# Substitutions in a minibinder against a Strongyloidea transthyretin-like protein

The binder covered a surface toward the C-terminal end of a transthyretin-like family protein from Strongyloidea. Two short strands, a small helix and the adjoining loops presented a mix of hydrophobic side chains, polar side chains and exposed backbone. All structures and effects on binding described here were computed, and none was measured.

Target sequence: MQQMMTTLSTVLLVLSCSTLAQTLFTQSAGVKGTLMCGDRPLANTKVKLYDDDSGPDLDDLLAEGTTDSMGQFLLYGHTSEIMTIDPKLNIYHDCDDALTPCQRKVTFNIPKSFVSSGEQPKQFFNIGQVNMQIQFVSEERDCLHRA

Starting binder, 88 residues: MKLDEVLKKLGVDDEEYKKQLIEIAKAAQEKFGLTLEKVKEEAKEGKYPFQSLLQGFVLDGREPVALFMADNKFYLYFADGEIEEVEV

Folding the sequences together gives this model.
Amino acid sequence: MQQMMTTLSTVLLVLSCSTLAQTLFTQSAGVKGTLMCGDRPLANTKVKLYDDDSGPDLDDLLAEGTTDSMGQFLLYGHTSEIMTIDPKLNIYHDCDDALTPCQRKVTFNIPKSFVSSGEQPKQFFNIGQVNMQIQFVSEERDCLHRA
Amino acid sequence: MKLDEVLKKLGVDDEEYKKQLIEIAKAAQEKFGLTLEKVKEEAKEGKYPFQSLLQGFVLDGREPVALFMADNKFYLYFADGEIEEVEV
């Protein structure tokens, strides 16, 4: 009886510590904005929010979605990491690129001050209105999100 | 004013974010051939001569909208339409 109660208490204590550790390291980020191509909203444009791991591990996808008819998007997500996460926004679009098979991929850094403890962001990083006609330094070609 | 002091006051003292702001401001000037006159004219028309990556902040009671580059100088654009040169 006492060994079974001691064993149960040990299991409960270990489970509680594991849950507390995940709660303490849970971090969230959120981003919103409006994508334009000149004067035209970039509707139905794929956007992804990642935690960019600096190690050999794969980046964590925090959220994904598409822009609405006004080019607007809102993304947020969370993950558990000991170090402050490094959230990035990827945009996959065809602005001024209609005949090219692969899309333009642009990455935006989200300031680390917009990382919140817990699963819910306390504030969203607002990129405002962004004209995707410019050539971004971060820009790459991406053949996976359309073709 | 100095960009580092601005970003510190806004609570976004982040070197990667600062570099991103500068690079985007340069890219927009290059793409659109921005002059201060052109920025003022196009902003009145609701066009996007600059990227508005500073929205949602308050700087000493004022609302910045964007860091932009025109005539090879850096500026802050404010929601009231005022423009101030920034040392980068």
């Amino acid at each position: 009886m006492q060994q079974m109660m001691t064993t149960l208490s040990t299991v409960l204590l270990v489970l509680s510590c594991s849950t507390l550790a995940q709660t303490l390291f849970t971090q969230s980020a959120g981003v919103k904005g409006t994508l334009m191509c000149g004067d035209r909203p970039l509707a139905n444009t794929k956007v992804k929010l990642y935690d960019d791991d600096s190690g050999p591990d794969l980046d964590d996808l925090l959220a994904e979605g598409t822009t609405d008819s006004m080019g607007q998007f809102l993304l947020y997500g969370h993950t558990s990491e000991i170090m402050t996460i490094d959230p990035k926004l990827n945009i996959y679009h065809d602005c001024d690129d209609a005949l090219t098979p692969c899309q333009r991929k642009v990455t935006f850094n989200i300031p680390k001050s917009f990382v919140s403890s817990g699963e819910q962001p306390k504030q969203f990083f607002n990129i405002g209105q962004v004209n995707m006609q410019i050539q971004f330094v971060s820009e790459e070609r991406d053949c996976l999100h359309r073709a | 004013m100095k960009l580092d002091e601005v970003l510190k006051k806004l609570g976004v003292d982040d070197e990667e974010y600062k570099k991103q702001l500068i690079e985007i401001a340069k890219a927009a000037q290059e793409k659109f051939g921005l002059t201060l006159e052109k920025v003022k004219e196009e902003a009145k028309e609701g066009k996007y001569p600059f990227q508005s990556l500073l929205q949602g902040f308050v700087l000493d009671g004022r609302e910045p909208v964007a860091l932009f580059m025109a005539d090879n100088k850096f500026y802050l654009y404010f929601a009231d339409g005022e423009i101030e040169e920034v040392e980068v």

The binder's second helix ran past target Phe108, Pro111 and Ile134, with one binder loop beside target Lys112 to Phe114 and another beside target Gln129 to Asn131. Every substitution below was in the binder, and each mutant was compared with the parent, meaning the best design up to that point.

## 1. p.Asp14Leu and p.Ile24Lys

This pair was predicted to diminish binding sharply. In the parent, loop residue Asp14 hydrogen-bonded to the backbone of target Lys112, and Ile24 in helix 2 rested against target Phe108. Leucine's side chain cannot make that bond, and lysine brought charge to a hydrophobic contact. Either could have hurt, but the mutant could not be placed reliably on the target.

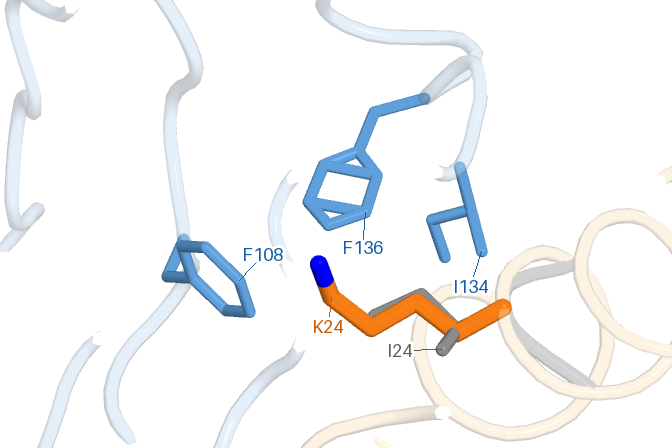
The p.Ile24Lys substitution, overlaid on the parent's pose near target Phe108, Ile134 and Phe136, with the old side chain gray, the new one orange and target residues blue. Each close-up shows one of several predicted models, with close polar atoms joined by dashes; the text counts only contacts that most of the models share.

## 2. p.Glu16Ser and p.Tyr48Gln

The score was essentially unchanged, so the parent stayed. In helix 2, Ser16 removed a negative charge near target Asp86 and hydrogen-bonded to target Asn109. In the loop, Gln48 gave up the tyrosine's packing against target Met36 and Gln129 and its hydrogen bond to the latter. The changes may have cancelled, or both may have mattered little.

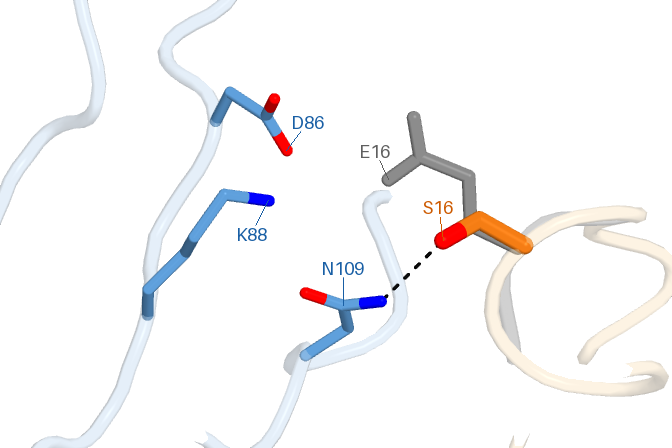
The p.Glu16Ser substitution with target Asp86, Lys88 and Asn109.

## 3. p.Gln20Ser and p.Lys31Leu

By the score, this helix 2 mutant was far inferior. Gln20 had lain against target Phe108 and Asn109 and hydrogen-bonded to the latter's backbone, a reach serine probably lacks. Lys31 had leaned on target Gln133 and Ile134, which a shorter, branched leucine might not manage. No dependable pose emerged to distinguish the two effects.

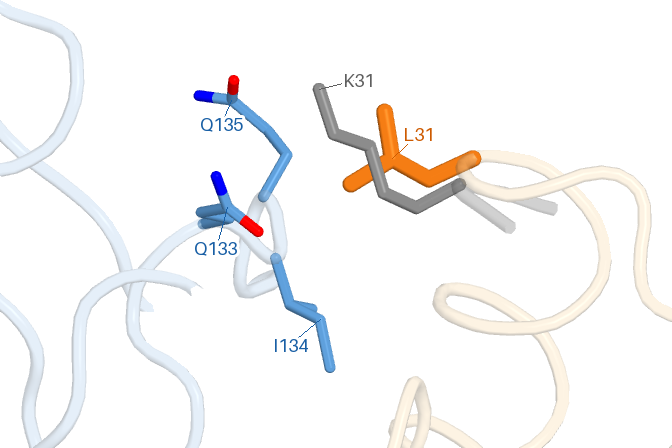
The p.Lys31Leu substitution beside target Gln133, Ile134 and Gln135.

## 4. p.Tyr17Leu and p.Phe32Leu

Replacing these two helix 2 aromatics was predicted to diminish binding greatly. Leu17 kept the tyrosine's contacts with target Pro111 and Phe125, whereas Leu32 lost target Ile134 and only grazed target Asn131 and Gln133.

Binder Gln55 gained contact with target Asn126, but binder Gly11 and Ser52 lost hydrogen bonds and Val12 left target Pro111. The smaller side chains may have unsettled the whole fit.

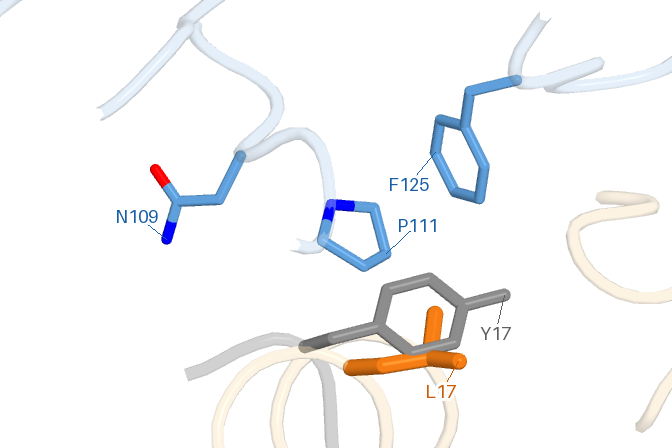
The p.Tyr17Leu substitution with target Asn109, Pro111 and Phe125.

## 5. p.Asp14Phe and p.Lys47Glu

These loop substitutions gave a markedly inferior score. Phe14 found no lasting contact to replace the aspartate's hydrogen bond to target Lys112. Lys47 had only brushed target Asp39, and Glu47 put a like charge close to it. Both changes plausibly hurt, and a new contact between binder Phe57 and target Phe125 did not compensate.

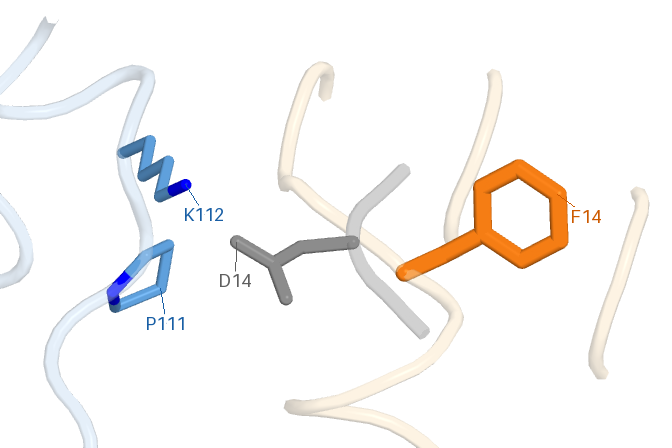
The p.Asp14Phe substitution near target Pro111 and Lys112.

## 6. p.Tyr48Asn

Predicted binding held about level, and the parent was kept. Asn48 still touched target Gln129, but lost the hydrogen bond to it and the contact with target Met36. As a lone substitution, it suggested that the ring and hydroxyl at this loop position contributed little.

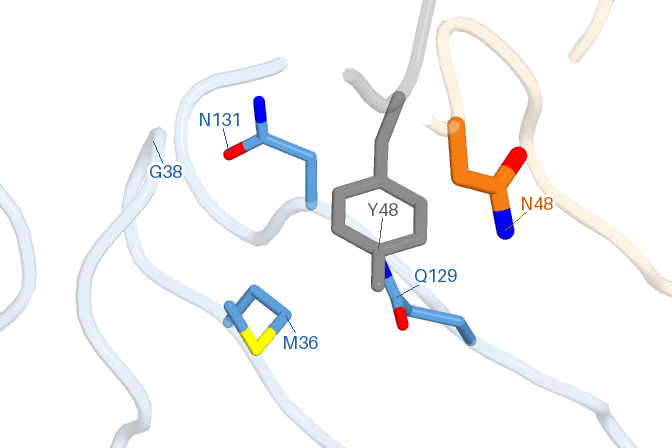
The p.Tyr48Asn substitution with target Met36, Gly38, Gln129 and Asn131.

## 7. p.Asp14Tyr and p.Lys31Met

A steep fall in predicted binding followed, with no trustworthy pose. Tyrosine replaced the compact carboxylate that had bonded to the backbone of target Lys112, and methionine removed the charge beside target Gln133 and Ile134. All three mutants lacking binder Asp14 had now fared badly, which implicated that hydrogen bond, although each carried a second substitution.

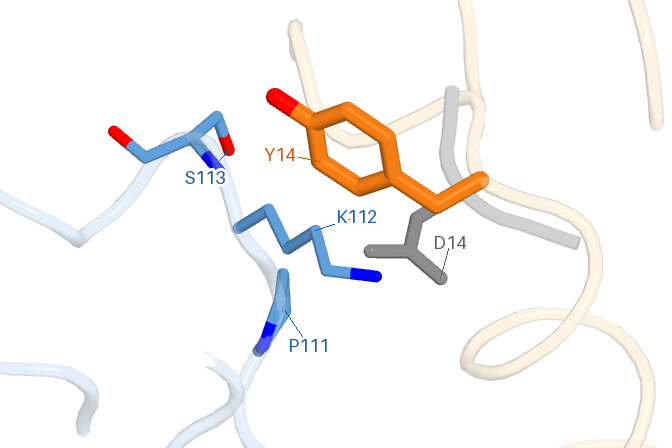
The p.Asp14Tyr substitution, overlaid on the parent's pose beside target Pro111, Lys112 and Ser113.

## 8. p.Gln55Ser

This loop mutant scored on a par with the parent and was not carried forward. Gln55 had skimmed target Asn126, Gly128 and Gln129, while the smaller serine settled against Asn126. Binder Ser52 also met target Gly128, and binder Leu53 formed a backbone hydrogen bond with target Ile127. The extra contacts brought no evident benefit.

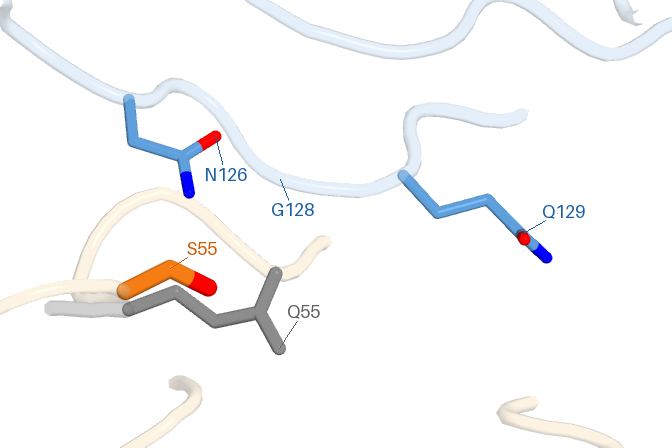
The p.Gln55Ser substitution with target Asn126, Gly128 and Gln129.

## 9. p.Val12Leu and p.Tyr17Ile

Together these were predicted to boost binding, and the mutant became the parent. In helix 2, Tyr17 had touched target Pro111 and Phe125, whereas Ile17 lay along target Asn109, Ile110 and Pro111. Loop residue Leu12 kept target Pro111 but lost the valine's contact with target Phe114. Binder Phe57 gained target Phe125.

Isoleucine's branched shape may have suited this stretch, leaving Phe125 to other binder residues. Neither substitution was tested alone, so the gain belonged to the pair.

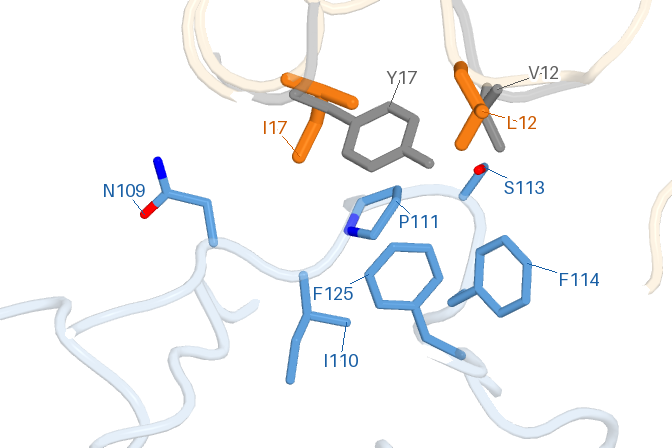
The p.Val12Leu and p.Tyr17Ile substitutions with target Asn109, Ile110, Pro111, Ser113, Phe114 and Phe125.

## 10. p.Ser52His

The histidine mutant was superior by the score and took over as parent. Ser52 had hydrogen-bonded to the backbone of target Gln129. His52 made a backbone-to-backbone bond with that residue and also packed against it, and binder Gln55 gained a backbone hydrogen bond to target Asn126.

The ring may have helped seat this loop along the target strand. The gain came despite binder Leu12, Leu53 and Phe57 losing contact with target Pro111, Ile127 and Phe114, respectively.

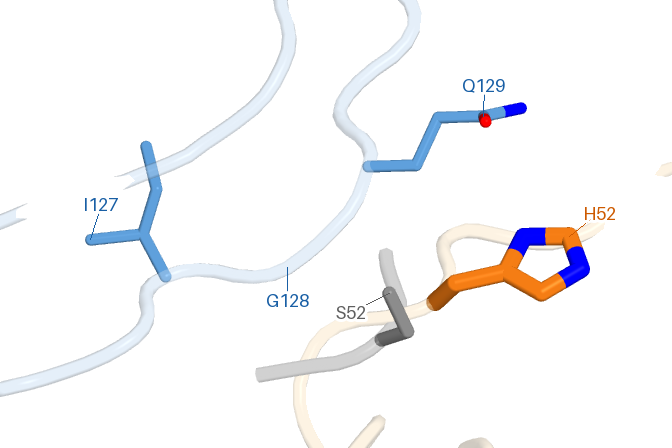
The p.Ser52His substitution beside target Ile127, Gly128 and Gln129.

## 11. p.Tyr48Asn and p.Pro49Ala

The score hardly moved, and the parent stood. Neither loop residue had a persistent target contact in this parent. Asn48 only glanced off target Asp39 and Gln129, and Ala49 stayed clear, consistent with a tolerant edge of the interface.

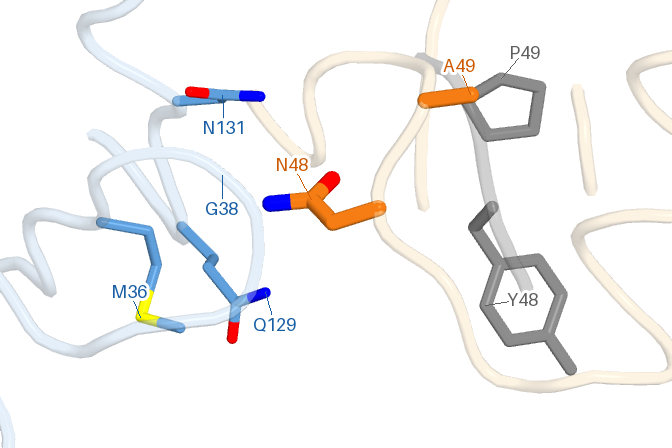
The p.Tyr48Asn and p.Pro49Ala substitutions near target Met36, Gly38, Gln129 and Asn131.

## 12. p.Ala27Val and p.Gln51Phe

This combination was predicted to diminish binding substantially. Val27 in helix 2 touched target Ile134, as alanine had. In the loop, Phe51 kept target Val130 and Ile134 and added Phe136, but lost the glutamine's packing and backbone hydrogen bond with target Asn131.

Binder Leu12, Leu53 and Phe57 recovered their earlier contacts, while Ile17 lost target Ile110 and Gln55 lost its hydrogen bond. Added hydrophobic contact may have been a poor trade for polar anchoring, though crowding by valine was also possible.

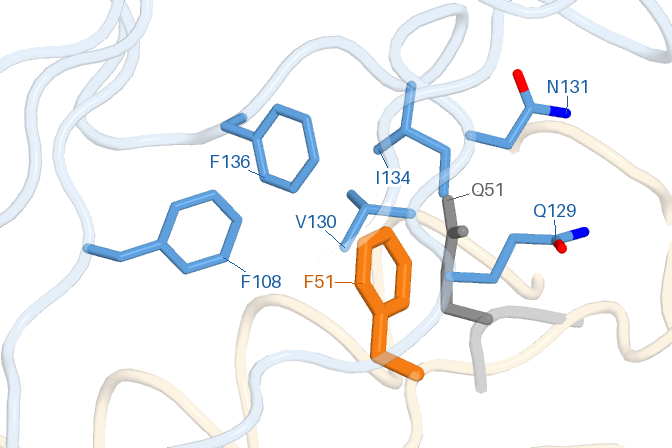
The p.Gln51Phe substitution with target Val130, Asn131, Ile134 and Phe136.

## 13. p.Gly11Ala and p.Ala28Asp

The result was far inferior by the score, and its placement was uncertain. Gly11 had hydrogen-bonded through its backbone to target Ser113, perhaps in a loop conformation that alanine adopts poorly. Ala28 in helix 2 had lain just within reach of target Ile134, a hydrophobic neighbour that would not readily accommodate aspartate. Either explanation could have applied.

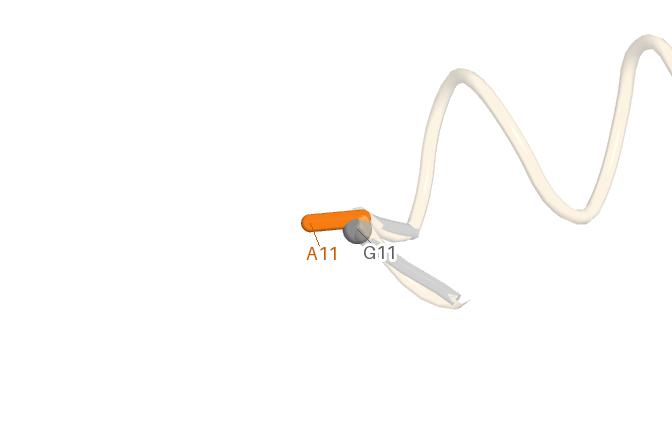
The p.Gly11Ala substitution, overlaid on the parent's pose, with no target residue near enough to draw.

## 14. p.Pro49Ala

Alone, this substitution left predicted binding about where it was, and it was set aside. Neither proline nor alanine held a contact with the target, and the loop apparently did not need proline's rigidity.

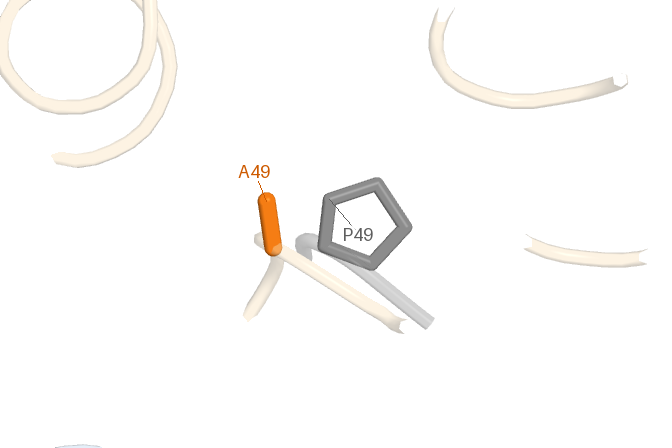
The p.Pro49Ala substitution, with no target residue within drawing range.

## 15. p.Leu12Phe and p.Ala28Pro

Predicted binding dropped heavily, and no credible pose was found. Leu12 had rested on target Phe125, where a larger ring might not have fitted. Proline, which lacks a backbone amide hydrogen, could have distorted helix 2 beside target Ile134. Both replacements of binder Ala28 had now accompanied large losses, though neither was isolated.

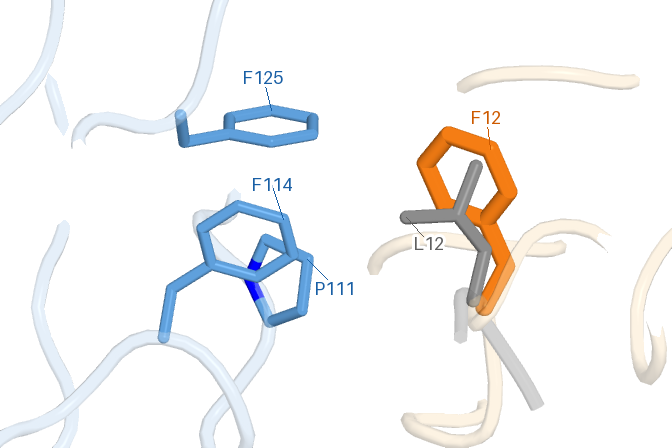
The p.Leu12Phe substitution, overlaid on the parent's pose near target Pro111, Phe114 and Phe125.

## 16. p.Phe32Tyr and p.Phe57Met

This mutant was inferior by the score, though less drastically than the earlier losses. Tyr32 kept target Ile134 and added hydrogen bonds to target Asn131 and Gln133. Met57, in the binder's first strand, kept target Phe125 and added Phe114. Binder Leu12 and Leu53 regained contacts, while Ala27 lost target Ile134.

The contacts did not readily explain the decline. The new hydrogen bonds may not have repaid the cost of shedding water, or flexible methionine may have packed less firmly than a ring.

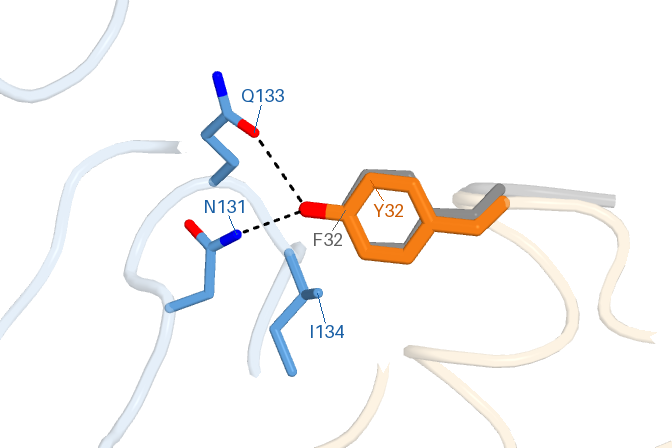
The p.Phe32Tyr substitution with target Asn131, Gln133 and Ile134.

## 17. p.Pro49Ala and p.Pro64Ile

Removing both prolines was predicted to boost binding, and both substitutions were kept. Ala49 only brushed target Asn131, and position 64, in the binder's second strand, had no sustained target contact before or after. Binder Leu12, Phe32 and Phe57 gained target Pro111, Gln133 and Phe114, respectively, while binder Lys31 lost target Gln133 and Gln51 lost target Ile134.

Since p.Pro49Ala alone had been neutral on this parent, the gain pointed to p.Pro64Ile or the combination. Isoleucine suits strands better than proline and may have steadied the binder's fold.

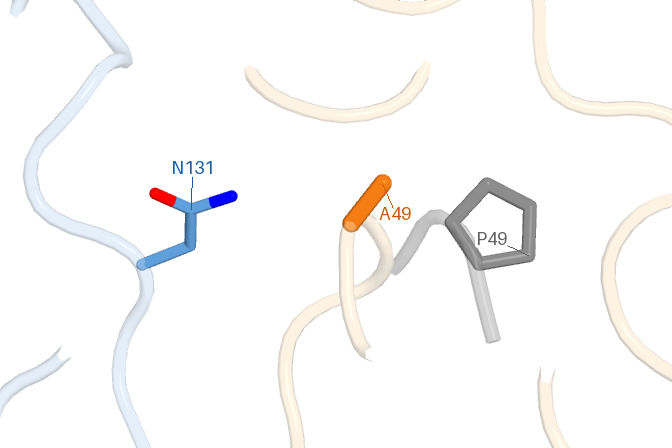
The p.Pro49Ala substitution near target Asn131.

## What the predictions favored

Mutant 17 was the best design, carrying p.Val12Leu, p.Tyr17Ile, p.Pro49Ala, p.Ser52His and p.Pro64Ile. It was far superior to the start by the score, and its interface was modelled with confidence.

Final binder: MKLDEVLKKLGLDDEEIKKQLIEIAKAAQEKFGLTLEKVKEEAKEGKYAFQHLLQGFVLDGREIVALFMADNKFYLYFADGEIEEVEV

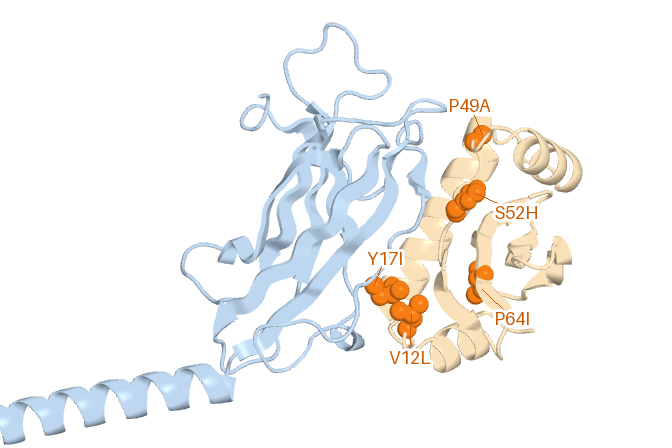
The final complex, with the target pale blue, the binder pale orange and side chains that differ from the start as orange spheres.

The predictions favored close hydrophobic packing on two target patches. Around target Pro111, Phe114 and Phe125, that meant branched aliphatic side chains at binder positions 12 and 17 and phenylalanine at 57. Around target Phe108, Ile134 and Phe136, it meant binder Ile24, a small Ala27 and Phe32, with Ala28 and the long side chain of Lys31 alongside.

The target's exposed backbone appeared to want hydrogen-bond partners. Binder Gln20 and Gln51 reached the backbone of target Asn109 and Asn131, while the backbones of binder Gly11, His52 and Gln55 engaged target Ser113, Gln129 and Asn126. Binder Asp14 also seemed worth keeping, although its initial bond to target Lys112 was not among the final contacts. Binder positions 48, 49 and 55 tolerated the replacements tried.

The predictions argued against replacing polar anchors with hydrophobic bulk, placing charge beside the hydrophobic patches or an acid near target Asp39, and putting proline in helix 2. Those warnings came from paired substitutions, so they remained inferences. Only p.Ser52His improved predicted binding on its own, and extra contacts were no guarantee of a superior score.